Student: A phenylalanine stands out on a helix of this target, a winged helix-turn-helix transcriptional regulator from Rhizobium. Its sequence is: MQRAAAAQSDFLGIMANRHRLHILFLLLESEHSVRDLMRELNETPVGVSRHLTILRDNNIVRSRRCGKNVRYSLTCPNTVQMVKAIAEICCQRDKEVEEE

The starting nanobody is: QVQLQESGGGLVQPGGSLRLSCAASGLISSILIMSWYRQAPGKERELVATTLNPGGSTQYADSVKGRFTISRDNAKNTVSLQMNSLKPEDTAVYYCNLKMLRRGDLYSYWGQGTQVTVSS

Here is the predicted structure of the unmutated complex.
């Protein structure tokens, strides 16, 4: 699939956007609707939807219908692992605390 | 266990300033996202400011942009919200939220809230 190949080649560039990275980190916590993301990012519906479209078209997030709402989550374990690794790098300045 | 202690709230006249602080104590792990929310009586809790740590995206509600500044004091493990040019519309209970990375998962921790009242 040309879209899948493009997603692999552009993966790092997609992650470099501060708003999309913020969205991806929120999705580590739980799946979110557009409204949830608007509230946590103070973004317009159009702005959030544009970023989600980019992420979905690159197979980074997946959507599912939940009643009248659409909820977004990370697509697969490899994507989750990559987002977690980026989050860990972002936190390198902070003291690491092992779980007790 | 992580405990968040908010301080700095109070009564102030319009045009005044307050500095809210959120001190984190206990088992502190990697803080990824720091936010301030507020809730006025009869309204839903709304985001005031949020920032990715470190050097990340910082965003403010339109109603407070240019007046409020979120910051972090790494030496004291505190997150602050400097509130200038306060208006009666800013009256609310303000809540600190920290999202920490533990075992590769992100967890939210909330403070108990501090009252800010702006009235002439």
């Amino acid at each position: 699939m040309q879209r899948a190949a493009a997603a692999q080649s552009d993966f790092l560039g997609i992650m470099a956007n501060r708003h999309r990275l913020h969205i991806l980190f929120l999705l580590l916590e739980s799946e979110h609707s557009v409204r949830d993301l608007m509230r946590e990012l103070n973004e317009t519906p159009v702005g959030v939807s544009r970023h989600l479209t980019i992420l979905r078209d690159n197979n980074i997030v997946r959507s599912r219908r939940c009643g009248k709402n659409v909820r977004y989550s990370l697509t697969c374990p490899n994507t989750v692992q990559m987002v977690k690794a980026i989050a860990e790098i972002c936190c390198q300045r902070d003291k690491e605390v092992e779980e007790e | 266990q992580v405990q968040l202690q908010e301080s700095g709230g109070g009564l102030v006249q319009p045009g005044g300033s307050l500095r809210l602080s959120c001190a984190a104590s206990g088992l502190i792990s990697s803080i990824l996202i720091m936010s301030w929310y507020r809730q006025a009586p009869g309204k839903e809790r709304e985001l005031v400011a949020t920032t990715l740590n470190p050097g990340g995206s910082t965003q403010y509600a339109d109603s407070v942009k240019g007046r409020f500044t979120i910051s972090r004091d790494n030496a004291k493990n505190t997150v602050s919200l400097q509130m200038n040019s306060l208006k009666p519309e800013d009256t609310a209970v303000y809540y600190c939220n920290l999202k920490m990375l533990r075992r590769g998962d992100l967890y939210s921790y909330w403070g108990q809230g501090t009252q800010v009242t702006v009235s002439s």

Tutor: That is target F25, near H22 and L26 in a mostly helical site. Every structure and outcome we discuss is computed rather than measured. Numbering is sequential along each chain, with no antibody scheme. Mutations are always in the nanobody, and each mutant is built on and compared with the best design so far, the template.

Student: CDR2's P54 rests on target C90, and CDR3's L106 on target E29. Is P54F+L106F predicted to enhance binding?

Tutor: No, it reduces predicted binding. No reliable pose emerges, so contacts cannot tell us which ring is responsible.

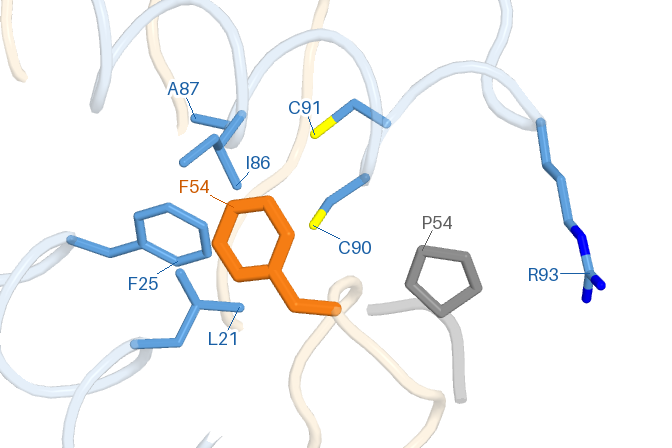
P54F overlaid on the template pose near target F25, C90 and C91, with the old side chain gray, the new one orange and target residues blue. Dashes in these pictures mark polar contacts in a single prediction; the description keeps to bonds found in a majority of the models.

Student: N53 hydrogen-bonds to target D94, while K99 touches target L26 and forms salt bridges with E29 and E40. Is N53M+K99F favourable or unfavourable?

Tutor: Strongly unfavourable in the prediction, with no dependable placement. Neither hydrophobic replacement can make those polar bonds, which may explain it.

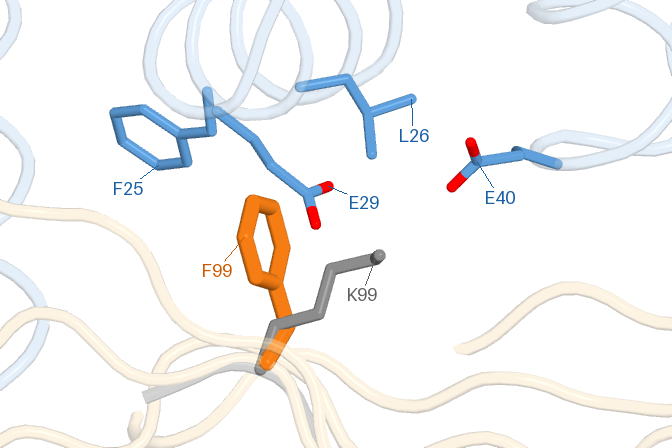
K99F overlaid on the template pose near target L26, E29 and E40.

Student: CDR1's S29 grazes target K95, and L106 lies against target E29. Up, down or flat for S29Q+L106Y?

Tutor: Up, by prediction, and this becomes the template. Q29 brushes target R93 and D94, while Y106 reaches target L28 as well as E29. The pose shifts: S30 gains a hydrogen bond to target E88, and L101 and G104 engage target K84. Meanwhile, N53 loses its bond to target D94, K99 its bridge to target E40, and L101 its contact with target A87. Tyrosine's broader packing may help, though this pair cannot separate the mutations.

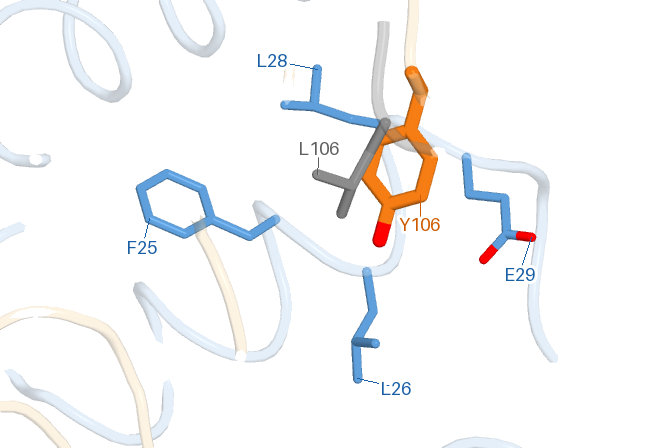
L106Y beside target F25, L28 and E29.

Student: In CDR2, L52 nestles against target L21, H22 and F25, and G56 skims target R18. Which way does L52G+G56S shift affinity?

Tutor: Downward; predicted affinity drops sharply, and the pose is uncertain. Removing leucine probably leaves a hydrophobic patch uncovered, though serine could also strain the loop.

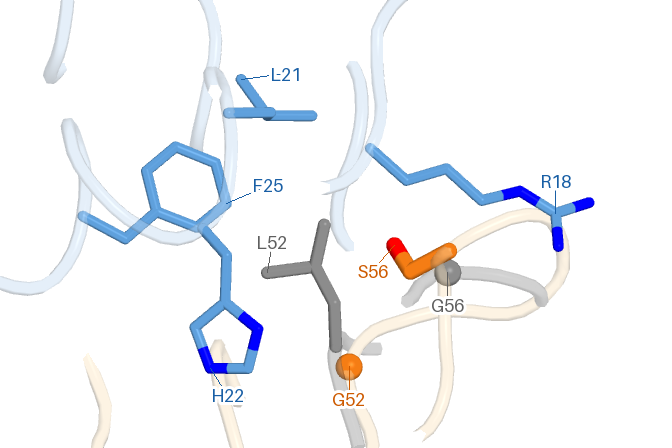
L52G+G56S overlaid on the template pose near target R18, L21, H22 and F25.

Student: I31 only brushes target C91, while Y106 covers target L28 and E29. Does I31R+Y106K enhance binding?

Tutor: No, it greatly reduces predicted binding, leaving no trustworthy arrangement. Lysine might seem suited to a glutamate neighbour, but lost ring packing or a poorly accommodated arginine could outweigh that attraction.

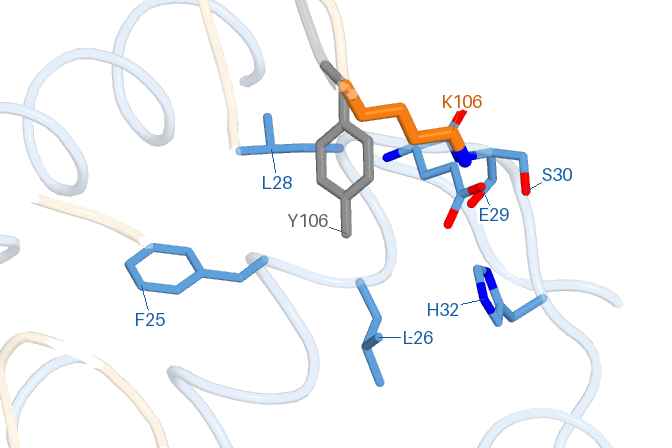
Y106K overlaid on the template pose near target L28 and E29.

Student: The backbone of I28 hydrogen-bonds to target R93, and K99 meets target L26 and E29. Is I28P+K99V favourable?

Tutor: It is predicted to be very unfavourable, and its contacts are unresolved. Proline may distort CDR1, and valine cannot keep the salt bridge to target E29.

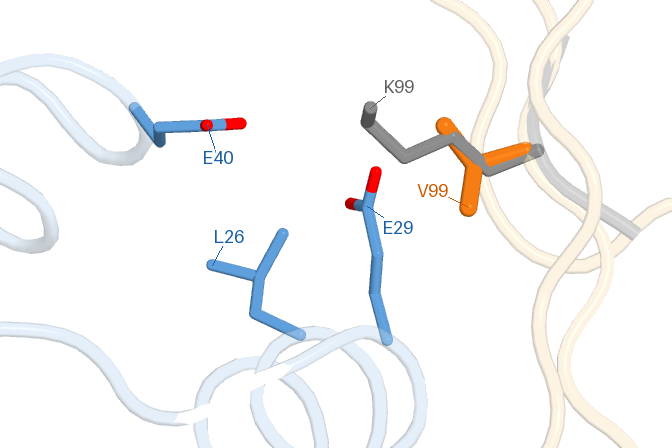
K99V overlaid on the template pose near target L26, E29 and E40.

Student: I33 sits against target H22 and L26, and the G104 backbone bonds to target K84. Up, down or flat for I33S+G104S?

Tutor: Far down, with no convincing complex predicted. Serine may be too small and polar to replace isoleucine, or may restrict CDR3 where glycine lets it bend.

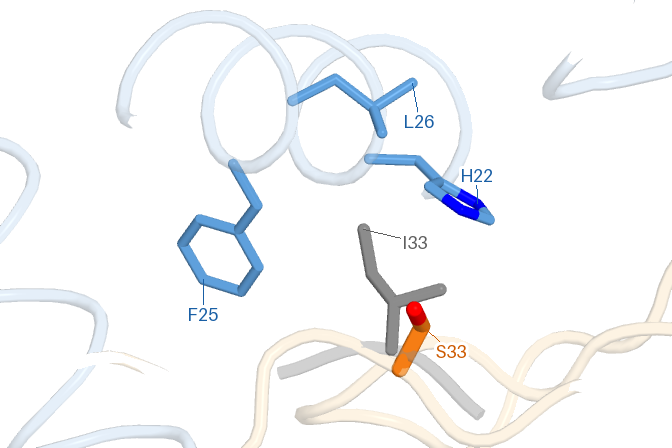
I33S overlaid on the template pose near target H22, F25 and L26.

Student: S30 in CDR1 hydrogen-bonds to target E88 and touches C91. Which way does S30D move affinity?

Tutor: Upward; predicted affinity rises, and S30D joins the template. Aspartate lies against target E88 and C91, but gives up the hydrogen bond and brings like charges together. These contacts do not explain the gain.

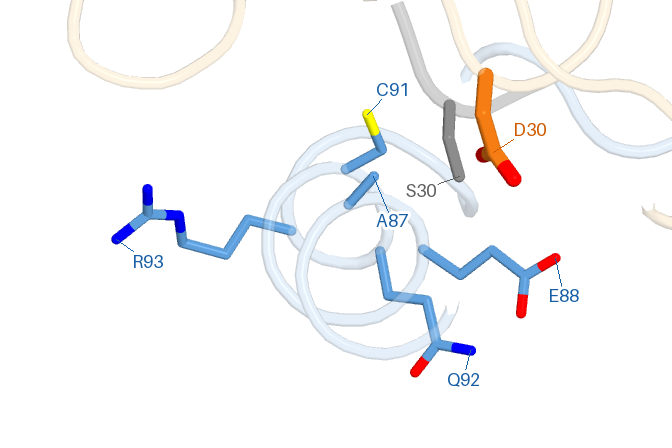
S30D beside target E88 and C91.

Student: I31 is at the edge of target C91, and L101 leans on target K84. Does I31Y+L101D enhance binding?

Tutor: No, predicted binding falls steeply, without a settled pose. Any attraction between aspartate and target K84 apparently fails to offset the lost leucine, the added tyrosine bulk, or both.

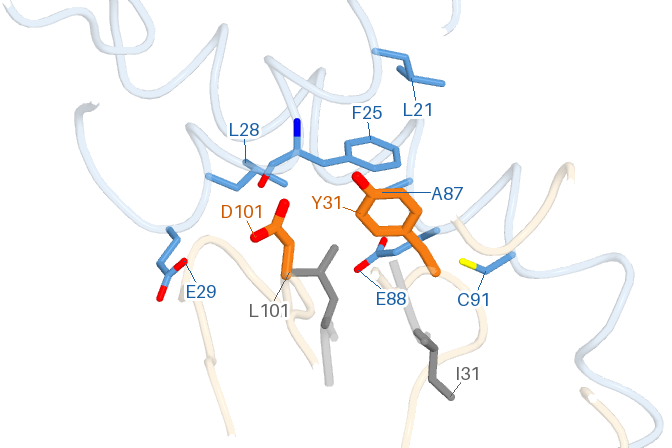
I31Y+L101D overlaid on the template pose near target F25, A87, E88 and C91.

Student: Is L101N alone, at that same contact with target K84, favourable or unfavourable?

Tutor: Highly unfavourable, the prediction says, and the nanobody's position is unclear. This isolates L101. Asparagine is similar in size but polar, so hydrophobic character probably matters, perhaps for lying along the lysine's carbon chain.

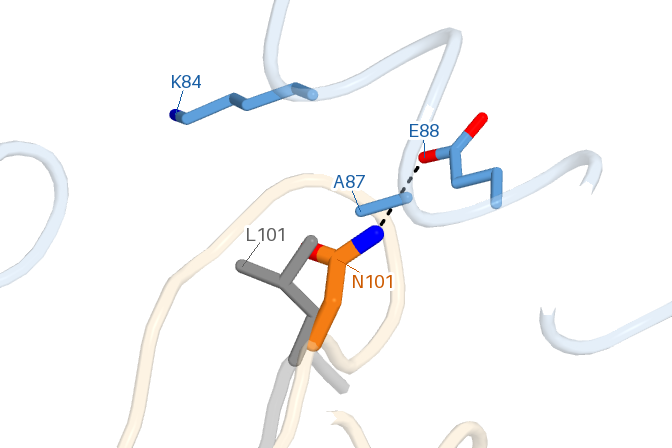
L101N near target K84, A87 and E88.

Student: D30 adjoins target E88 and C91, and Y106 rests on target L28 and E29. Up, down or flat for D30E+Y106S?

Tutor: Down by a large predicted margin, with no credible pose. Serine gives up the ring's surface, and the longer glutamate might worsen repulsion from target E88.

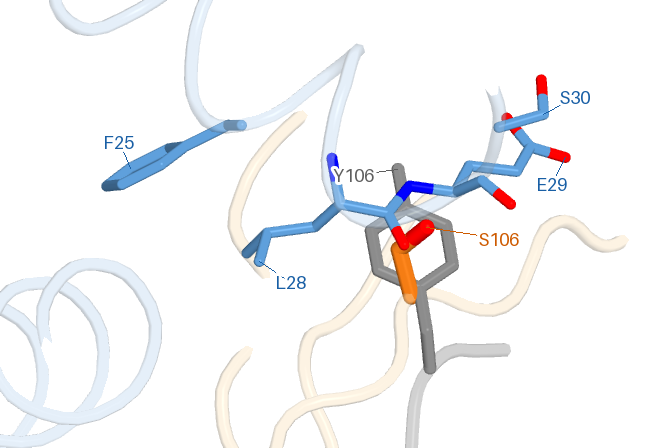
Y106S overlaid on the template pose near target F25, L28 and E29.

Student: L52 contacts target L21, H22 and F25, while P54 meets target C90 and C91. Where does L52Y+P54N take affinity?

Tutor: Downward; expected affinity drops heavily, and the geometry is unreliable. Tyrosine may crowd the leucine's space, while asparagine may suit the cysteines' nonpolar surface poorly.

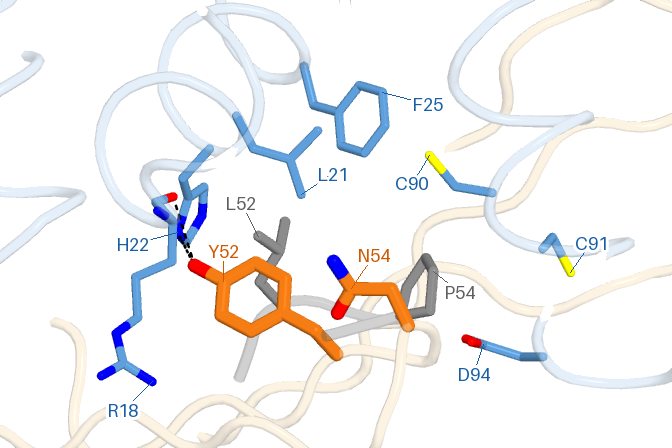
L52Y+P54N near target H22, F25, C90 and C91.

Student: With L52 on that same patch and L101 on target K84, does L52I+L101K enhance binding?

Tutor: No, modelled binding is much weaker, with no clear docking. Lysine could repel target K84, and isoleucine branches differently from leucine. Since L101 is sensitive alone, we cannot assume L52I is harmful.

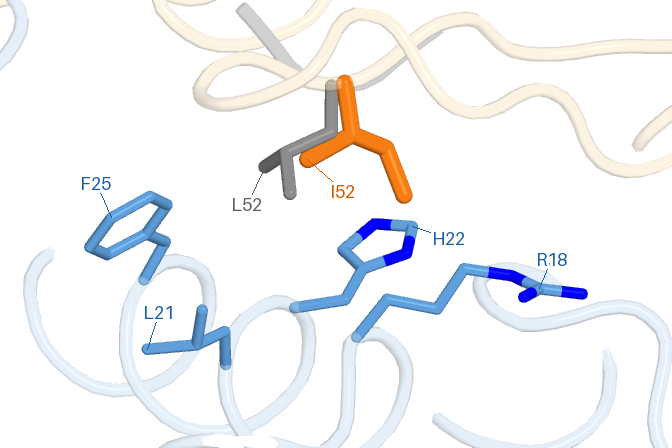
L52I near target L21, H22 and F25.

Student: Y106 spans target L28 and E29. Is the reversal Y106L favourable or unfavourable?

Tutor: Unfavourable, as computed. Leucine keeps target E29 but loses L28, while D30 parts from target E88 and L101 from target K84. Framework E44 gains salt bridges to target R35 and R39, and N53 bonds to target D94 again, without compensating. This supports tyrosine in its own right, probably for its wider reach.

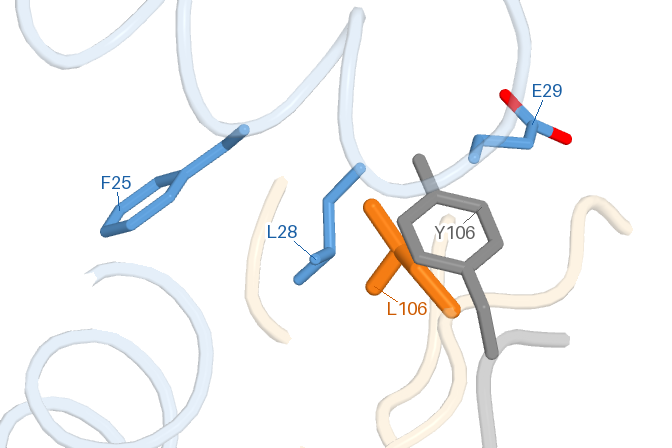
Y106L beside target F25, L28 and E29.

Student: N53 now just grazes target D94, and P54 lies on target C90 and C91. Up, down or flat for N53Y+P54F?

Tutor: Far up in predicted binding, making this the template. Y53 still hardly meets target D94, but F54 spreads across target R18, F25, C90, C91 and D94. T50 and S57 gain hydrogen bonds to target H22, L52 trades target L21 for R18, and D30 eases off target E88. The phenylalanine plausibly helps by bridging helices. Yet P54F also appears in the poorer P54F+L106F mutant, so any benefit seems to depend on context, and Y53 may contribute.

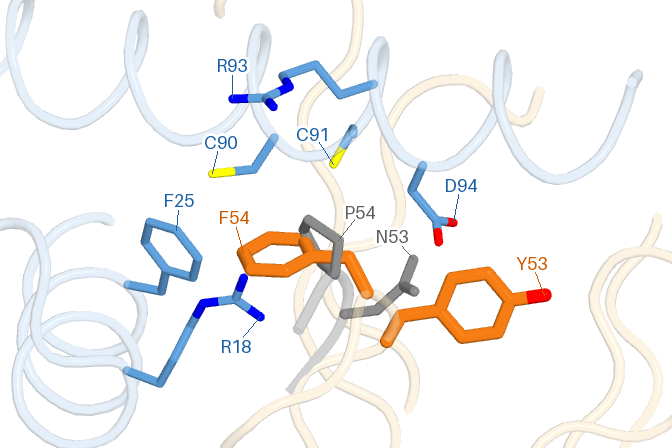
N53Y+P54F beside target R18, F25, C90, C91 and D94.

Student: Q59 in CDR2 hydrogen-bonds to target H19 and presses against both H19 and L41. Which way does Q59V shift affinity?

Tutor: Downward; predicted affinity falls a long way. Valine touches target L41 and N42 but loses H19. F54 gains target L21 and the G56 backbone bonds to target R18, but T50 loses its bond to target H22, and L47 and L52 shed some packing. Glutamine's length and polar tip probably anchor this side.

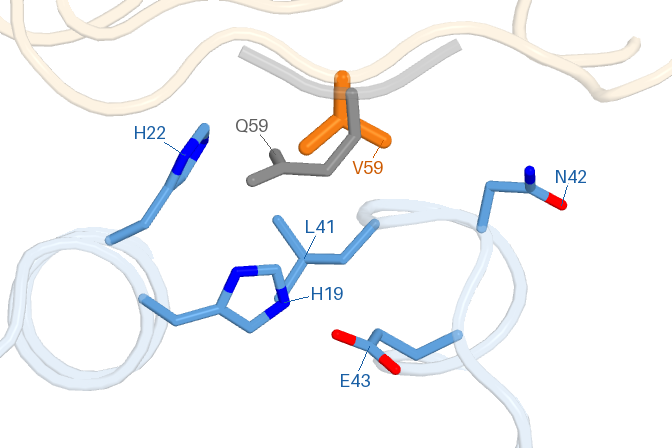
Q59V near target H19, H22, L41 and N42.

Student: F54 stretches from target R18 and F25 to C90, C91 and D94, and G104's backbone bonds to target K84. Does F54V+G104R enhance binding?

Tutor: No, it severely reduces predicted binding, and no pose is secure. Valine likely cannot span that gap, and arginine could disturb the loop or repel target K84.

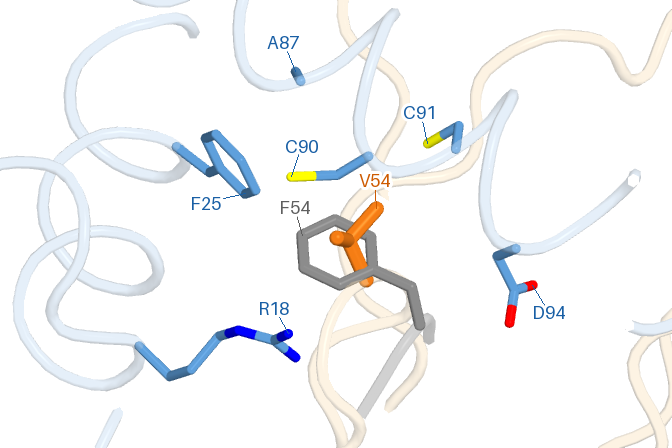
F54V overlaid on the template pose near target R18, F25, C90 and C91.

Student: S57 touches target R18 and H22, hydrogen-bonding to the histidine. Is S57I favourable or unfavourable?

Tutor: Very unfavourable in the prediction. Isoleucine keeps only target R18, while L32 loses target A87 and L52 loses target R18. A small hydroxyl side chain seems to suit the histidine better than hydrophobic bulk.

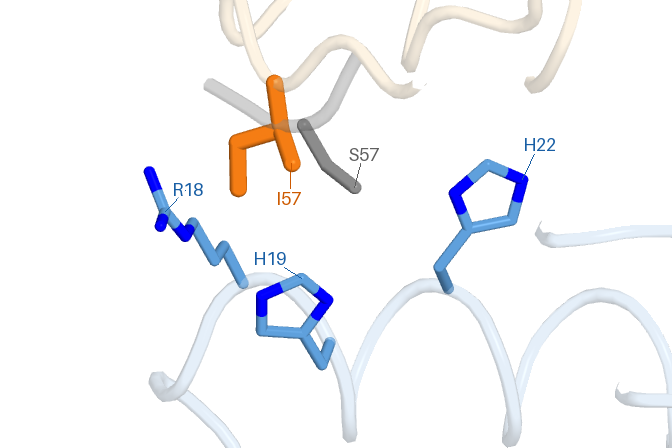
S57I near target R18, H19 and H22.

Student: Which design comes out best overall?

Tutor: The one carrying S29Q+S30D+N53Y+P54F+L106Y. It is predicted to bind far better than the start, with a confidently modelled interface. Its sequence is: QVQLQESGGGLVQPGGSLRLSCAASGLIQDILIMSWYRQAPGKERELVATTLYFGGSTQYADSVKGRFTISRDNAKNTVSLQMNSLKPEDTAVYYCNLKMLRRGDYYSYWGQGTQVTVSS

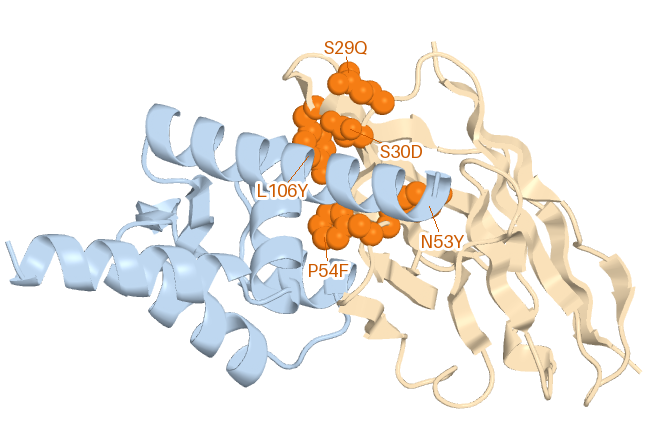
The final complex, with the target pale blue, the nanobody pale orange and side chains that differ from the start as orange spheres.

Student: What does this target want from a binder?

Tutor: The predictions favour hydrophobic cover around target H22, F25 and L26, supplied by nanobody L32, I33 and L52. Rings extend it: F54, introduced with Y53, reaches target C90 and C91, while Y106 lies over target F25, L28 and E29 and bonds to the F25 backbone. At the rim, K99 pairs with target E29, D30 with target K95, and framework R72 with target D94 and E98.

Single mutations give the clearest predicted preferences: aspartate at nanobody position 30, a small hydrogen-bonding residue at 57, a longer polar one at 59, a hydrophobic one at 101 and tyrosine at 106. Keeping I33, L52, K99 and G104 also looks prudent, though that rests on paired mutations. The predictions argue against shrinking the rings, making 101 polar or charged, or trading hydrogen bonds to target H19 and H22 for hydrophobic side chains.